Antibody replacements at an adenylate kinase surface

The antibody Fv covers a largely helical surface of adenylate kinase, where exposed hydrophobic side chains lie among acidic ones and a second helix adds basic residues. All structures and binding effects here are computed estimates, still to be confirmed by experiment.

Target: MERKYITKSFDLLKSNVPLTFTNGTDVYKELGETYIKHKVGFFILAPSGAGKTHFIKNQKESHWIDGDEIWMAAKAHPDGQWWLEDISVIDEIDQRSDVITVEAKKLGFWIMGASNYWLKPDAVVIPDWESHKNFISKRENNAYDGGATSEDLERVEKSRNWMSRWKKEGVQIFQSIEDAVNYLVEKHNKL

Starting antibody: VH: QVQLQQSGGGSVKPGGSLKLSCSASGFTVSQYYMSWVRQTPEKRLEWVASMLYYGGTHYPDTVKGRFTISRDTVKNIVYLQMSSLRSEDTAMYYCVRRGIGENYWGQGTTVTVSS VL: DVLLTQTPLSLPVSLGEQASISCRSSQSAEDYYFNENFEWYLQKPGQSPKLLIYKASNRASGVPDRFSGSGSGTDFTLKISRVEAEDLGIYYCFQQPPGTSTFGGGTKLEIK

The two are predicted to dock like this:
Amino acid sequence: MERKYITKSFDLLKSNVPLTFTNGTDVYKELGETYIKHKVGFFILAPSGAGKTHFIKNQKESHWIDGDEIWMAAKAHPDGQWWLEDISVIDEIDQRSDVITVEAKKLGFWIMGASNYWLKPDAVVIPDWESHKNFISKRENNAYDGGATSEDLERVEKSRNWMSRWKKEGVQIFQSIEDAVNYLVEKHNKL
Amino acid sequence: QVQLQQSGGGSVKPGGSLKLSCSASGFTVSQYYMSWVRQTPEKRLEWVASMLYYGGTHYPDTVKGRFTISRDTVKNIVYLQMSSLRSEDTAMYYCVRRGIGENYWGQGTTVTVSS
Amino acid sequence: DVLLTQTPLSLPVSLGEQASISCRSSQSAEDYYFNENFEWYLQKPGQSPKLLIYKASNRASGVPDRFSGSGSGTDFTLKISRVEAEDLGIYYCFQQPPGTSTFGGGTKLEIK
């Protein structure tokens, strides 16, 4: 795959500085035009193949934001296979993704995604490993859309293990997106 | 068509300063992970500076505080400012553009630090 | 600090023979995205170093099939299946931990 990444993000990637879409529009301003703003923002961390895309496509109202959508639009995630870059580059991409997520949460938005560095998620989703493998296999064999494949299982397993470390920081781990969402919505309703 | 043209080398006495230049063509320097690598007279390769897409910098302890990588995105040039030079800094200095499966090296410029 | 120990320091060969160069690291080259951040370079006489292998086992653009890289973690190997005259020079291994980079000491491949 041809390497394409967003080097304009160099001039836009500053800590605590608002990010914009490539056309100059404030990414956080456009969130309010598309998604429901809540009293408190949330971030759910979940690996590829955990059901994020399915959940978001089937939500009845625009509550949850796909992290990939906002991170790419704000140029924190460049085009192409950025996860194959030098590790120092990947570290900076993940840190910028966290900045975008923090600012969106401050505005009351709910985000789920797989990019994380220092930001403590409000919940982590790690499906049962056999179910997770089955989902990846079924998706790969049946209208595959470019997510993790059976060739990626070792990488996916390592990602699950890394994300599970948040339990030590007091983050609750769920086996499904639906369970994590229900937990956070109930928490929000008690505010 | 990617080219890295280097300049600014020379001889200095210990404690002196030099500023190396790396002029890029065929790409924009802010769009790539740029670094400086030096080769000692004994043919050892040593990384000495990196500048990431967003402008973050990294240095090994051997040069930290003495060397500064910088860039001019209008002129499309990467610099290495070297200060408090020591005899062990004597080397051929290369400007490098890093990428996935494809790296480009400048032609090299010689820095000699001696009494 | 990562230390790369490259062996041998000098490797005399006859043309057409296989060559094997080893590099051992004091720290695993695997990152948290599960890449092996390990490369091999060739510097021919009078030239800048050129990338041969990236991510431990992938050939860079234009590198002949006779070059292969292998290994993971701390132990890495470069093999040349049939040495040609254009392969002579100094080979360097390279590892890139987060925020830093380290080269091996080099292996000179030369005619017996």

Numbering runs sequentially along each chain. Antibody residues are marked VH or VL, and unmarked residues belong to the target. Each design is compared with the parent sequence, the best one so far.

The first design combines VH G56F and VL Y33W. VH Gly56 only grazes Glu92, whereas VL Tyr33, in CDR-L1, rests against Trp82, Trp83 and Ile90 and hydrogen-bonds to Asp94. The pair is predicted to be deleterious. No reliable binding arrangement emerges, possibly because the added bulk does not fit or the tyrosine hydroxyl is missed.

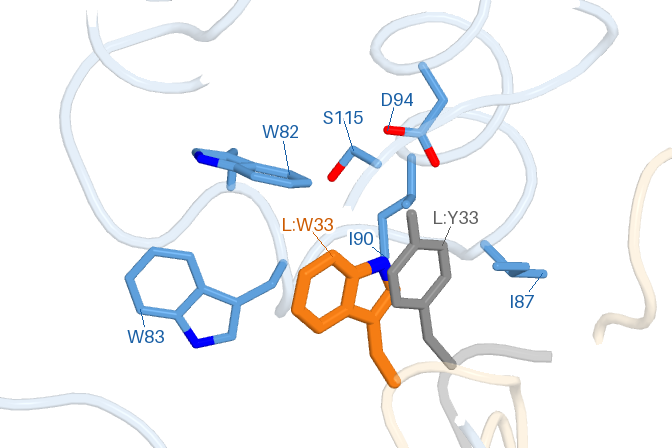
VL Y33W near Trp82, Trp83, Ile90 and Asp94, with the old side chain gray, the new one orange and target residues blue. Each close-up shows one of several predicted models, with close polar atoms joined by dashes; the discussion ignores those that don't recur across predictions.

The next design makes VH H58Y, VL Y33R and VL P97G. VH His58 has no steady contact, VL Tyr33 lies by the tryptophans and Asp94, and VL Pro97 brushes Ile87 and Ser88. The combination is predicted to be strongly beneficial and becomes the parent sequence. VL Arg33 forms a salt bridge with Asp94 while lying against Trp82, Ile90 and Trp162, and the VL Gly97 backbone hydrogen-bonds to Ser88. VH Tyr58 still has no steady partner. Arginine plausibly suits an acid surrounded by nonpolar groups, although the individual contributions cannot be separated.

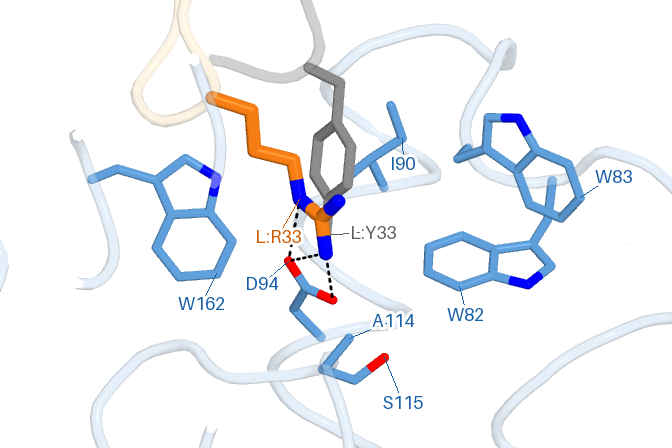
VL Y33R among Trp82, Ile90, Asp94 and Trp162.

VH Y33R is then paired with VL R33W. VH Tyr33, in CDR-H1, contacts Asp86, Ser88 and Val89, and VL Arg33 holds the Asp94 salt bridge. The effect is predicted to be strongly deleterious, and the complex cannot be modelled with confidence. Tryptophan cannot supply the charge, and the VH replacement removes a contacting ring.

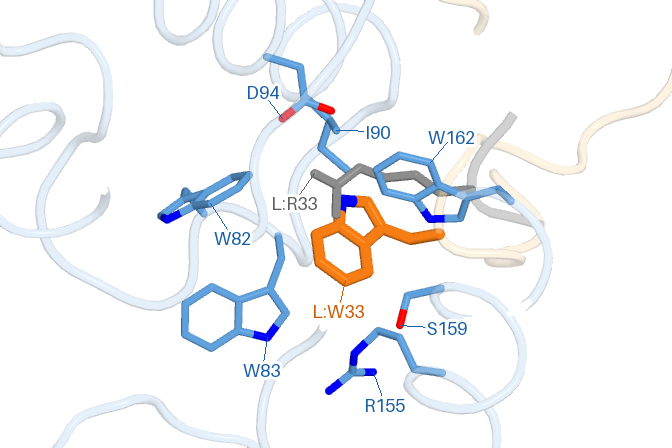
VL R33W laid onto the earlier design's pose, near Trp82, Asp94 and Trp162.

Another design joins VH Y33R to VL R33T and VL G97L, altering the ring over Val89, the Asp94 partner and the glycine bonded to Ser88. This is predicted to be highly deleterious. The placement is uncertain, but threonine is probably too short to span the arginine's site, and leucine may restrict the CDR-L3 backbone.

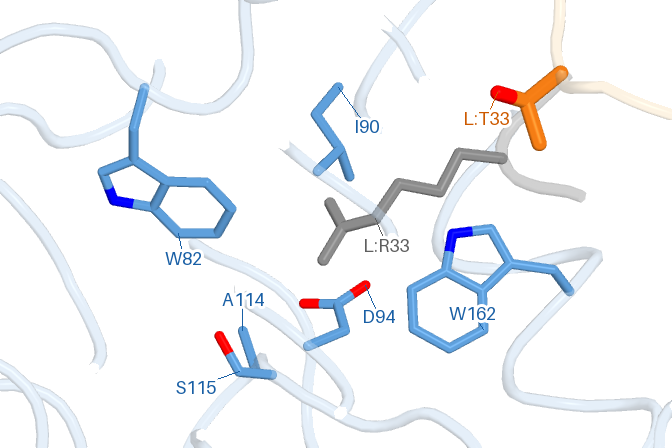
VL R33T laid onto the earlier design's pose, near Ile90, Asp94 and Trp162.

VH Y54K comes with VL R33T, which again removes the Asp94 partner. VH Tyr54, in CDR-H2, hydrogen-bonds to the backbone of Lys75 and Ala76 and leans on Glu92 and Arg96. Together they are predicted to be strongly deleterious. No dependable structure results, though lysine near Arg96 could add repulsion to the loss of the salt bridge.

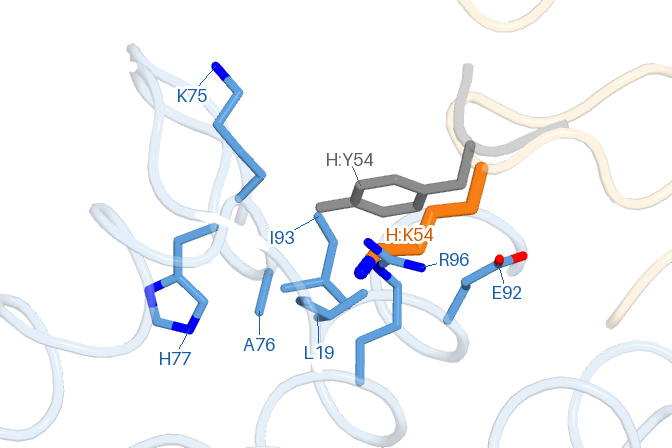
VH Y54K laid onto the earlier design's pose, near Lys75, Ala76, Glu92 and Arg96.

VH G56T and VL E30D replace residues that lack steady contacts in the parent sequence. The pair is predicted to be strongly beneficial and is carried forward as the new parent sequence. VH Thr56 hydrogen-bonds to Glu92, and VL Asp30 forms a salt bridge with Lys158. CDR-L1 also rearranges: VL Arg33 gains backbone hydrogen bonds with Ala114 and Ser159, while VL Tyr32 leaves Ile87, Asp94 and Tyr117. Short polar side chains at both edges may help settle the interface.

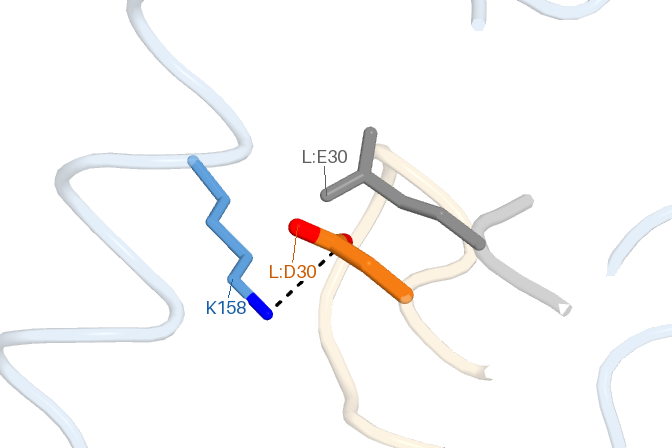
VL E30D beside Lys158.

The following design carries VH Y58R, VL R33D and VL F34E. VH Tyr58 has no steady contact, VL Arg33 pairs with Asp94, and VL Phe34 nestles against Trp82, Trp83, Ile90, Arg155 and Ser159. The set is predicted to be severely deleterious. Its binding geometry is unresolved, but an acid facing Asp94 and another in a largely hydrophobic site are both likely liabilities.

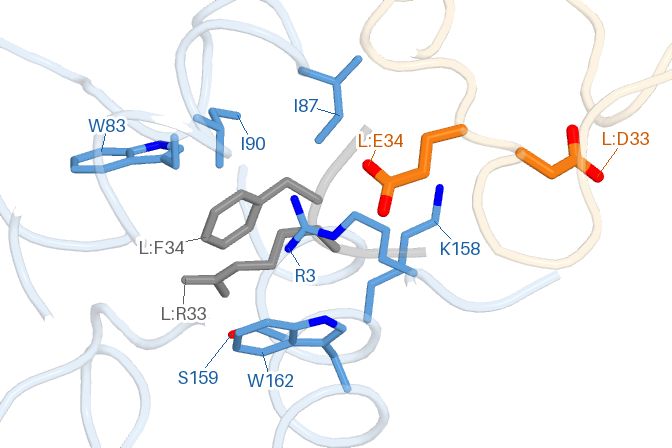
VL R33D and F34E laid onto the earlier design's pose, near Trp83, Ile90, Lys158 and Trp162.

VL D31P and VL K55G change an aspartate touching Ile87 and a CDR-L2 lysine that hydrogen-bonds to the backbone of Leu84 and Glu85. The result is predicted to be strongly deleterious, with no trustworthy placement. Glycine cannot reach those backbone groups, and proline may distort CDR-L1.

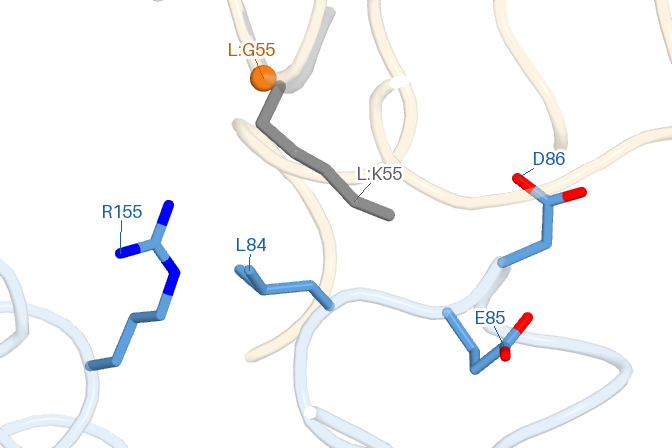
VL K55G laid onto the earlier design's pose, near Leu84, Glu85 and Asp86.

Next come VH I100G and VL Y32W. VH Ile100, in CDR-H3, covers Leu84 and Glu85, and VL Tyr32 contacts Met1 and Glu2. These replacements are predicted to be highly deleterious. The glycine hardly reaches the target, and the tryptophan lies against Ser159 and Trp162. The VL Asp30 salt bridge and the VL Arg33 backbone bonds disappear, suggesting a disturbed loop as well as lost hydrophobic cover.

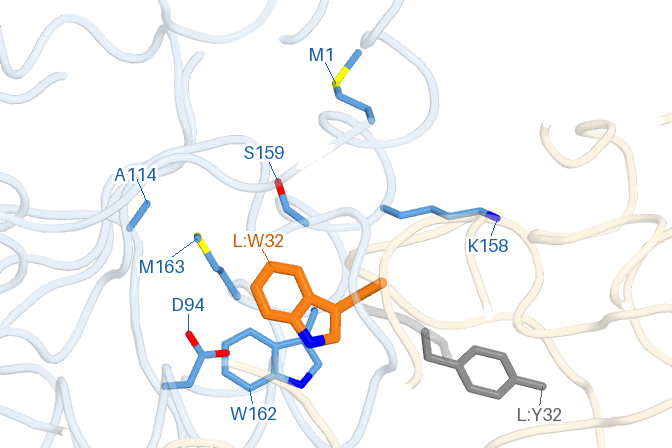
VL Y32W near Met1, Ser159 and Trp162.

VH Y54S, VL R33Y and VL Q96S alter the tyrosine by Ala76, the arginine at Asp94 and a glutamine resting on Asp86. The design is predicted to be strongly deleterious. Yet each new residue finds a hydrogen bond: VH Ser54 to Glu92, VL Tyr33 to Asp94 and VL Ser96 to Asp86. These apparently do not repay the loss of the VH ring and of the salt bridges to Asp94 and Lys158.

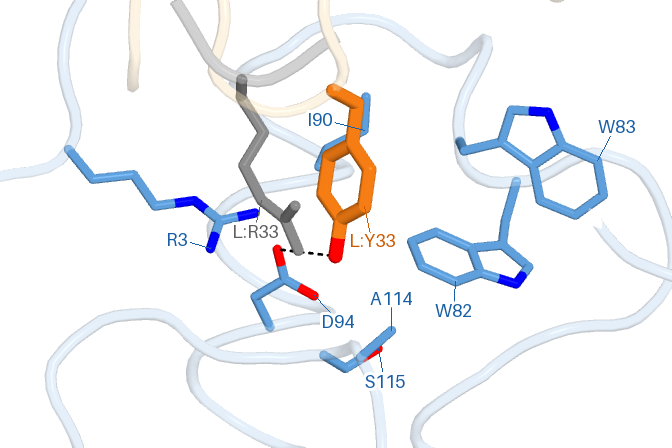
VL R33Y near Trp82, Trp83, Ile90 and Asp94.

In VL N37E with VL E39N, the old asparagine touches Ile87 and the old glutamate sits close to the like-charged Asp86. The exchange is predicted to be strongly deleterious, leaving the complex poorly defined. Removing a repulsion might be expected to help, so the contacts offer little explanation, although the new acid also lies near this acidic stretch.

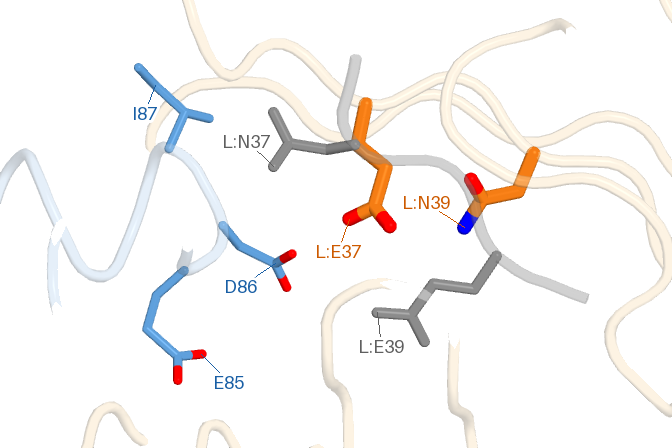
VL N37E and E39N near Glu85, Asp86 and Ile87.

VL D30E and VL G97Q replace the aspartate paired with Lys158 and the glycine bonded to Ser88. This is predicted to be deleterious. The antibody shifts, VL Glu30 has no steady partner, and VL Gln97 only skims Ile87 and Ser88. VL Arg33 loses its backbone bonds and VL Tyr32 regains its earlier contacts. Glutamate does reach Lys158 in the starting antibody, so the better acid length probably depends on the surrounding loop.

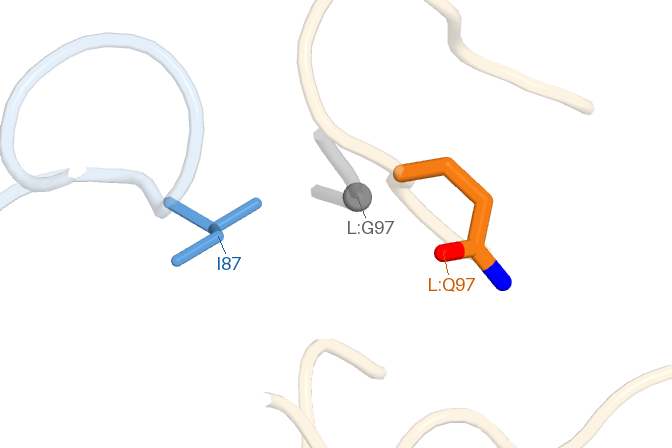
VL G97Q beside Ile87.

VH R98L and VL F34V act on the CDR-H3 salt bridge to Asp86 and the ring against Trp82, Trp83 and Ile90. They are predicted to be severely deleterious. No convincing arrangement is found, consistent with leucine lacking the charge and valine filling less space.

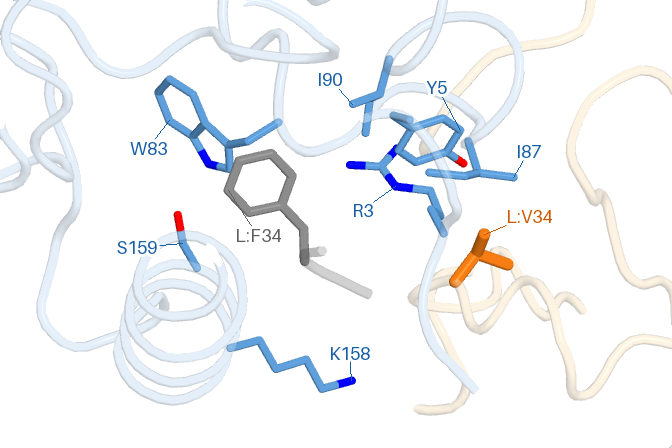
VL F34V laid onto the earlier design's pose, near Trp83, Ile87, Ile90 and Ser159.

Another combination is VH Y33F, VH Y53I and VL P98N. The old residues contact Asp86 and Val89, Pro78 and Val89, and Ile87, respectively. It is predicted to be strongly deleterious, and the docking is uncertain. Reshaping the cover over Val89 and Ile87 may be responsible, but the cost of the missing VH Tyr33 hydroxyl alone is unknown.

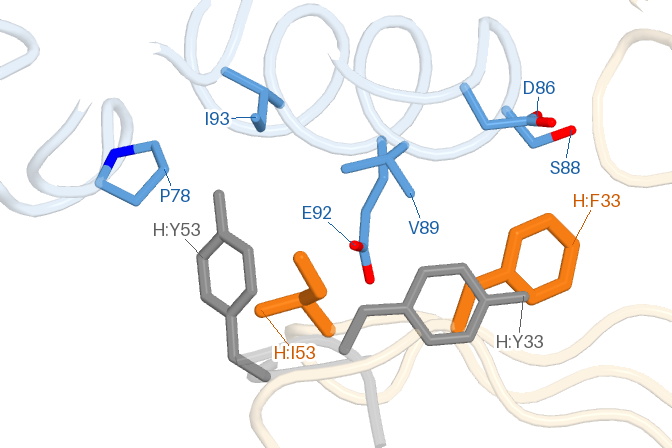
VH Y53I and Y33F near Pro78, Asp86, Ser88 and Val89.

VH Y53D, VH Y54R and VL K55T replace the tyrosines over Pro78, Val89 and Ala76 and the lysine bonded to the Leu84 and Glu85 backbone. The effect is predicted to be highly deleterious. VH Asp53 lands near Glu92 and VH Arg54 near Arg96, while VL Thr55 has no steady contact. The like-charge pairings and lost bonds probably outweigh a new salt bridge from VL Arg33 to Asp91.

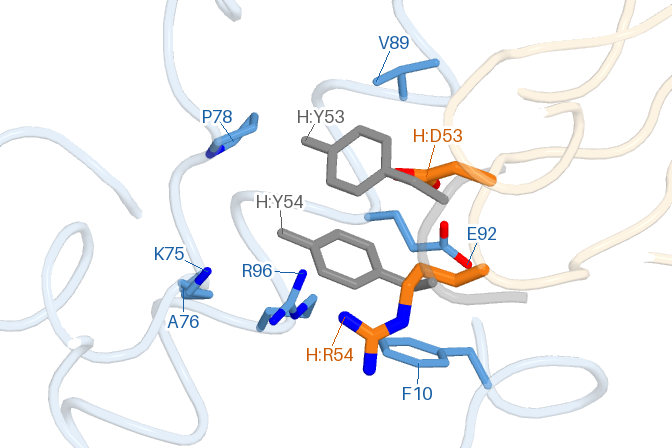
VH Y54R and Y53D near Ala76, Pro78, Glu92 and Arg96.

VL D30W and VL T100L change the Lys158 partner and a threonine at the fringe of Ser88. This pair is predicted to be strongly deleterious. The tryptophan lies along Lys158 without a salt bridge, the leucine finds no steady contact, and VL Arg33 loses its bond to Ala114. Nonpolar bulk seems a poor substitute for the charge pair.

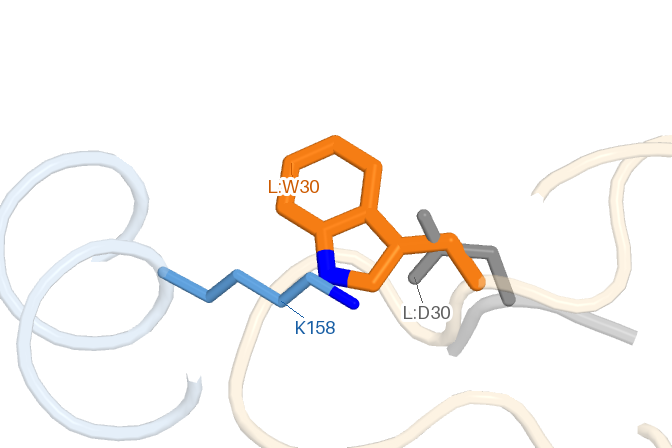
VL D30W beside Lys158.

The best design overall carries VH G56T and H58Y with VL E30D, Y33R and P97G. It is predicted to be a large improvement on the start, with a confidently modelled interface.

Best sequence: VH: QVQLQQSGGGSVKPGGSLKLSCSASGFTVSQYYMSWVRQTPEKRLEWVASMLYYGTTYYPDTVKGRFTISRDTVKNIVYLQMSSLRSEDTAMYYCVRRGIGENYWGQGTTVTVSS VL: DVLLTQTPLSLPVSLGEQASISCRSSQSADDYRFNENFEWYLQKPGQSPKLLIYKASNRASGVPDRFSGSGSGTDFTLKISRVEAEDLGIYYCFQQGPGTSTFGGGTKLEIK

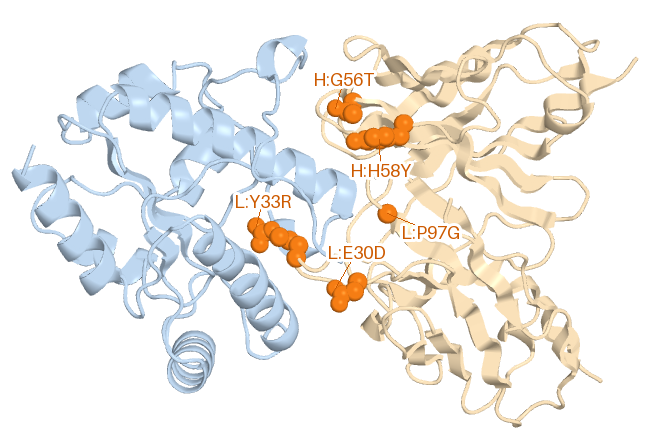
The final complex, with the target pale blue, the antibody pale orange and side chains that differ from the start as orange spheres.

The predictions favor a binder that matches this surface's charges while covering its hydrophobic groups, though every design changes several residues and no single contribution is isolated. Arginines at VL 33 and VH 98 meet Asp94 and Asp86, and aspartate at VL 30 meets Lys158. VL Phe34 covers Trp82, Trp83 and Ile90, tyrosines at VH 33, 53 and 54 cover the region around Val89 and Ala76, and VH Ile100 covers Leu84. Hydrogen bonds come from a small hydroxyl side chain at VH 56 to Glu92, from the long VL Lys55 to the Leu84 and Glu85 backbone, and from the glycine backbone at VL 97 to Ser88.

The same predictions argue against acids facing Glu92 or Asp94, bases facing Arg96, tryptophan at VL 30, 32 or 33, and shortening the side chains that carry these contacts.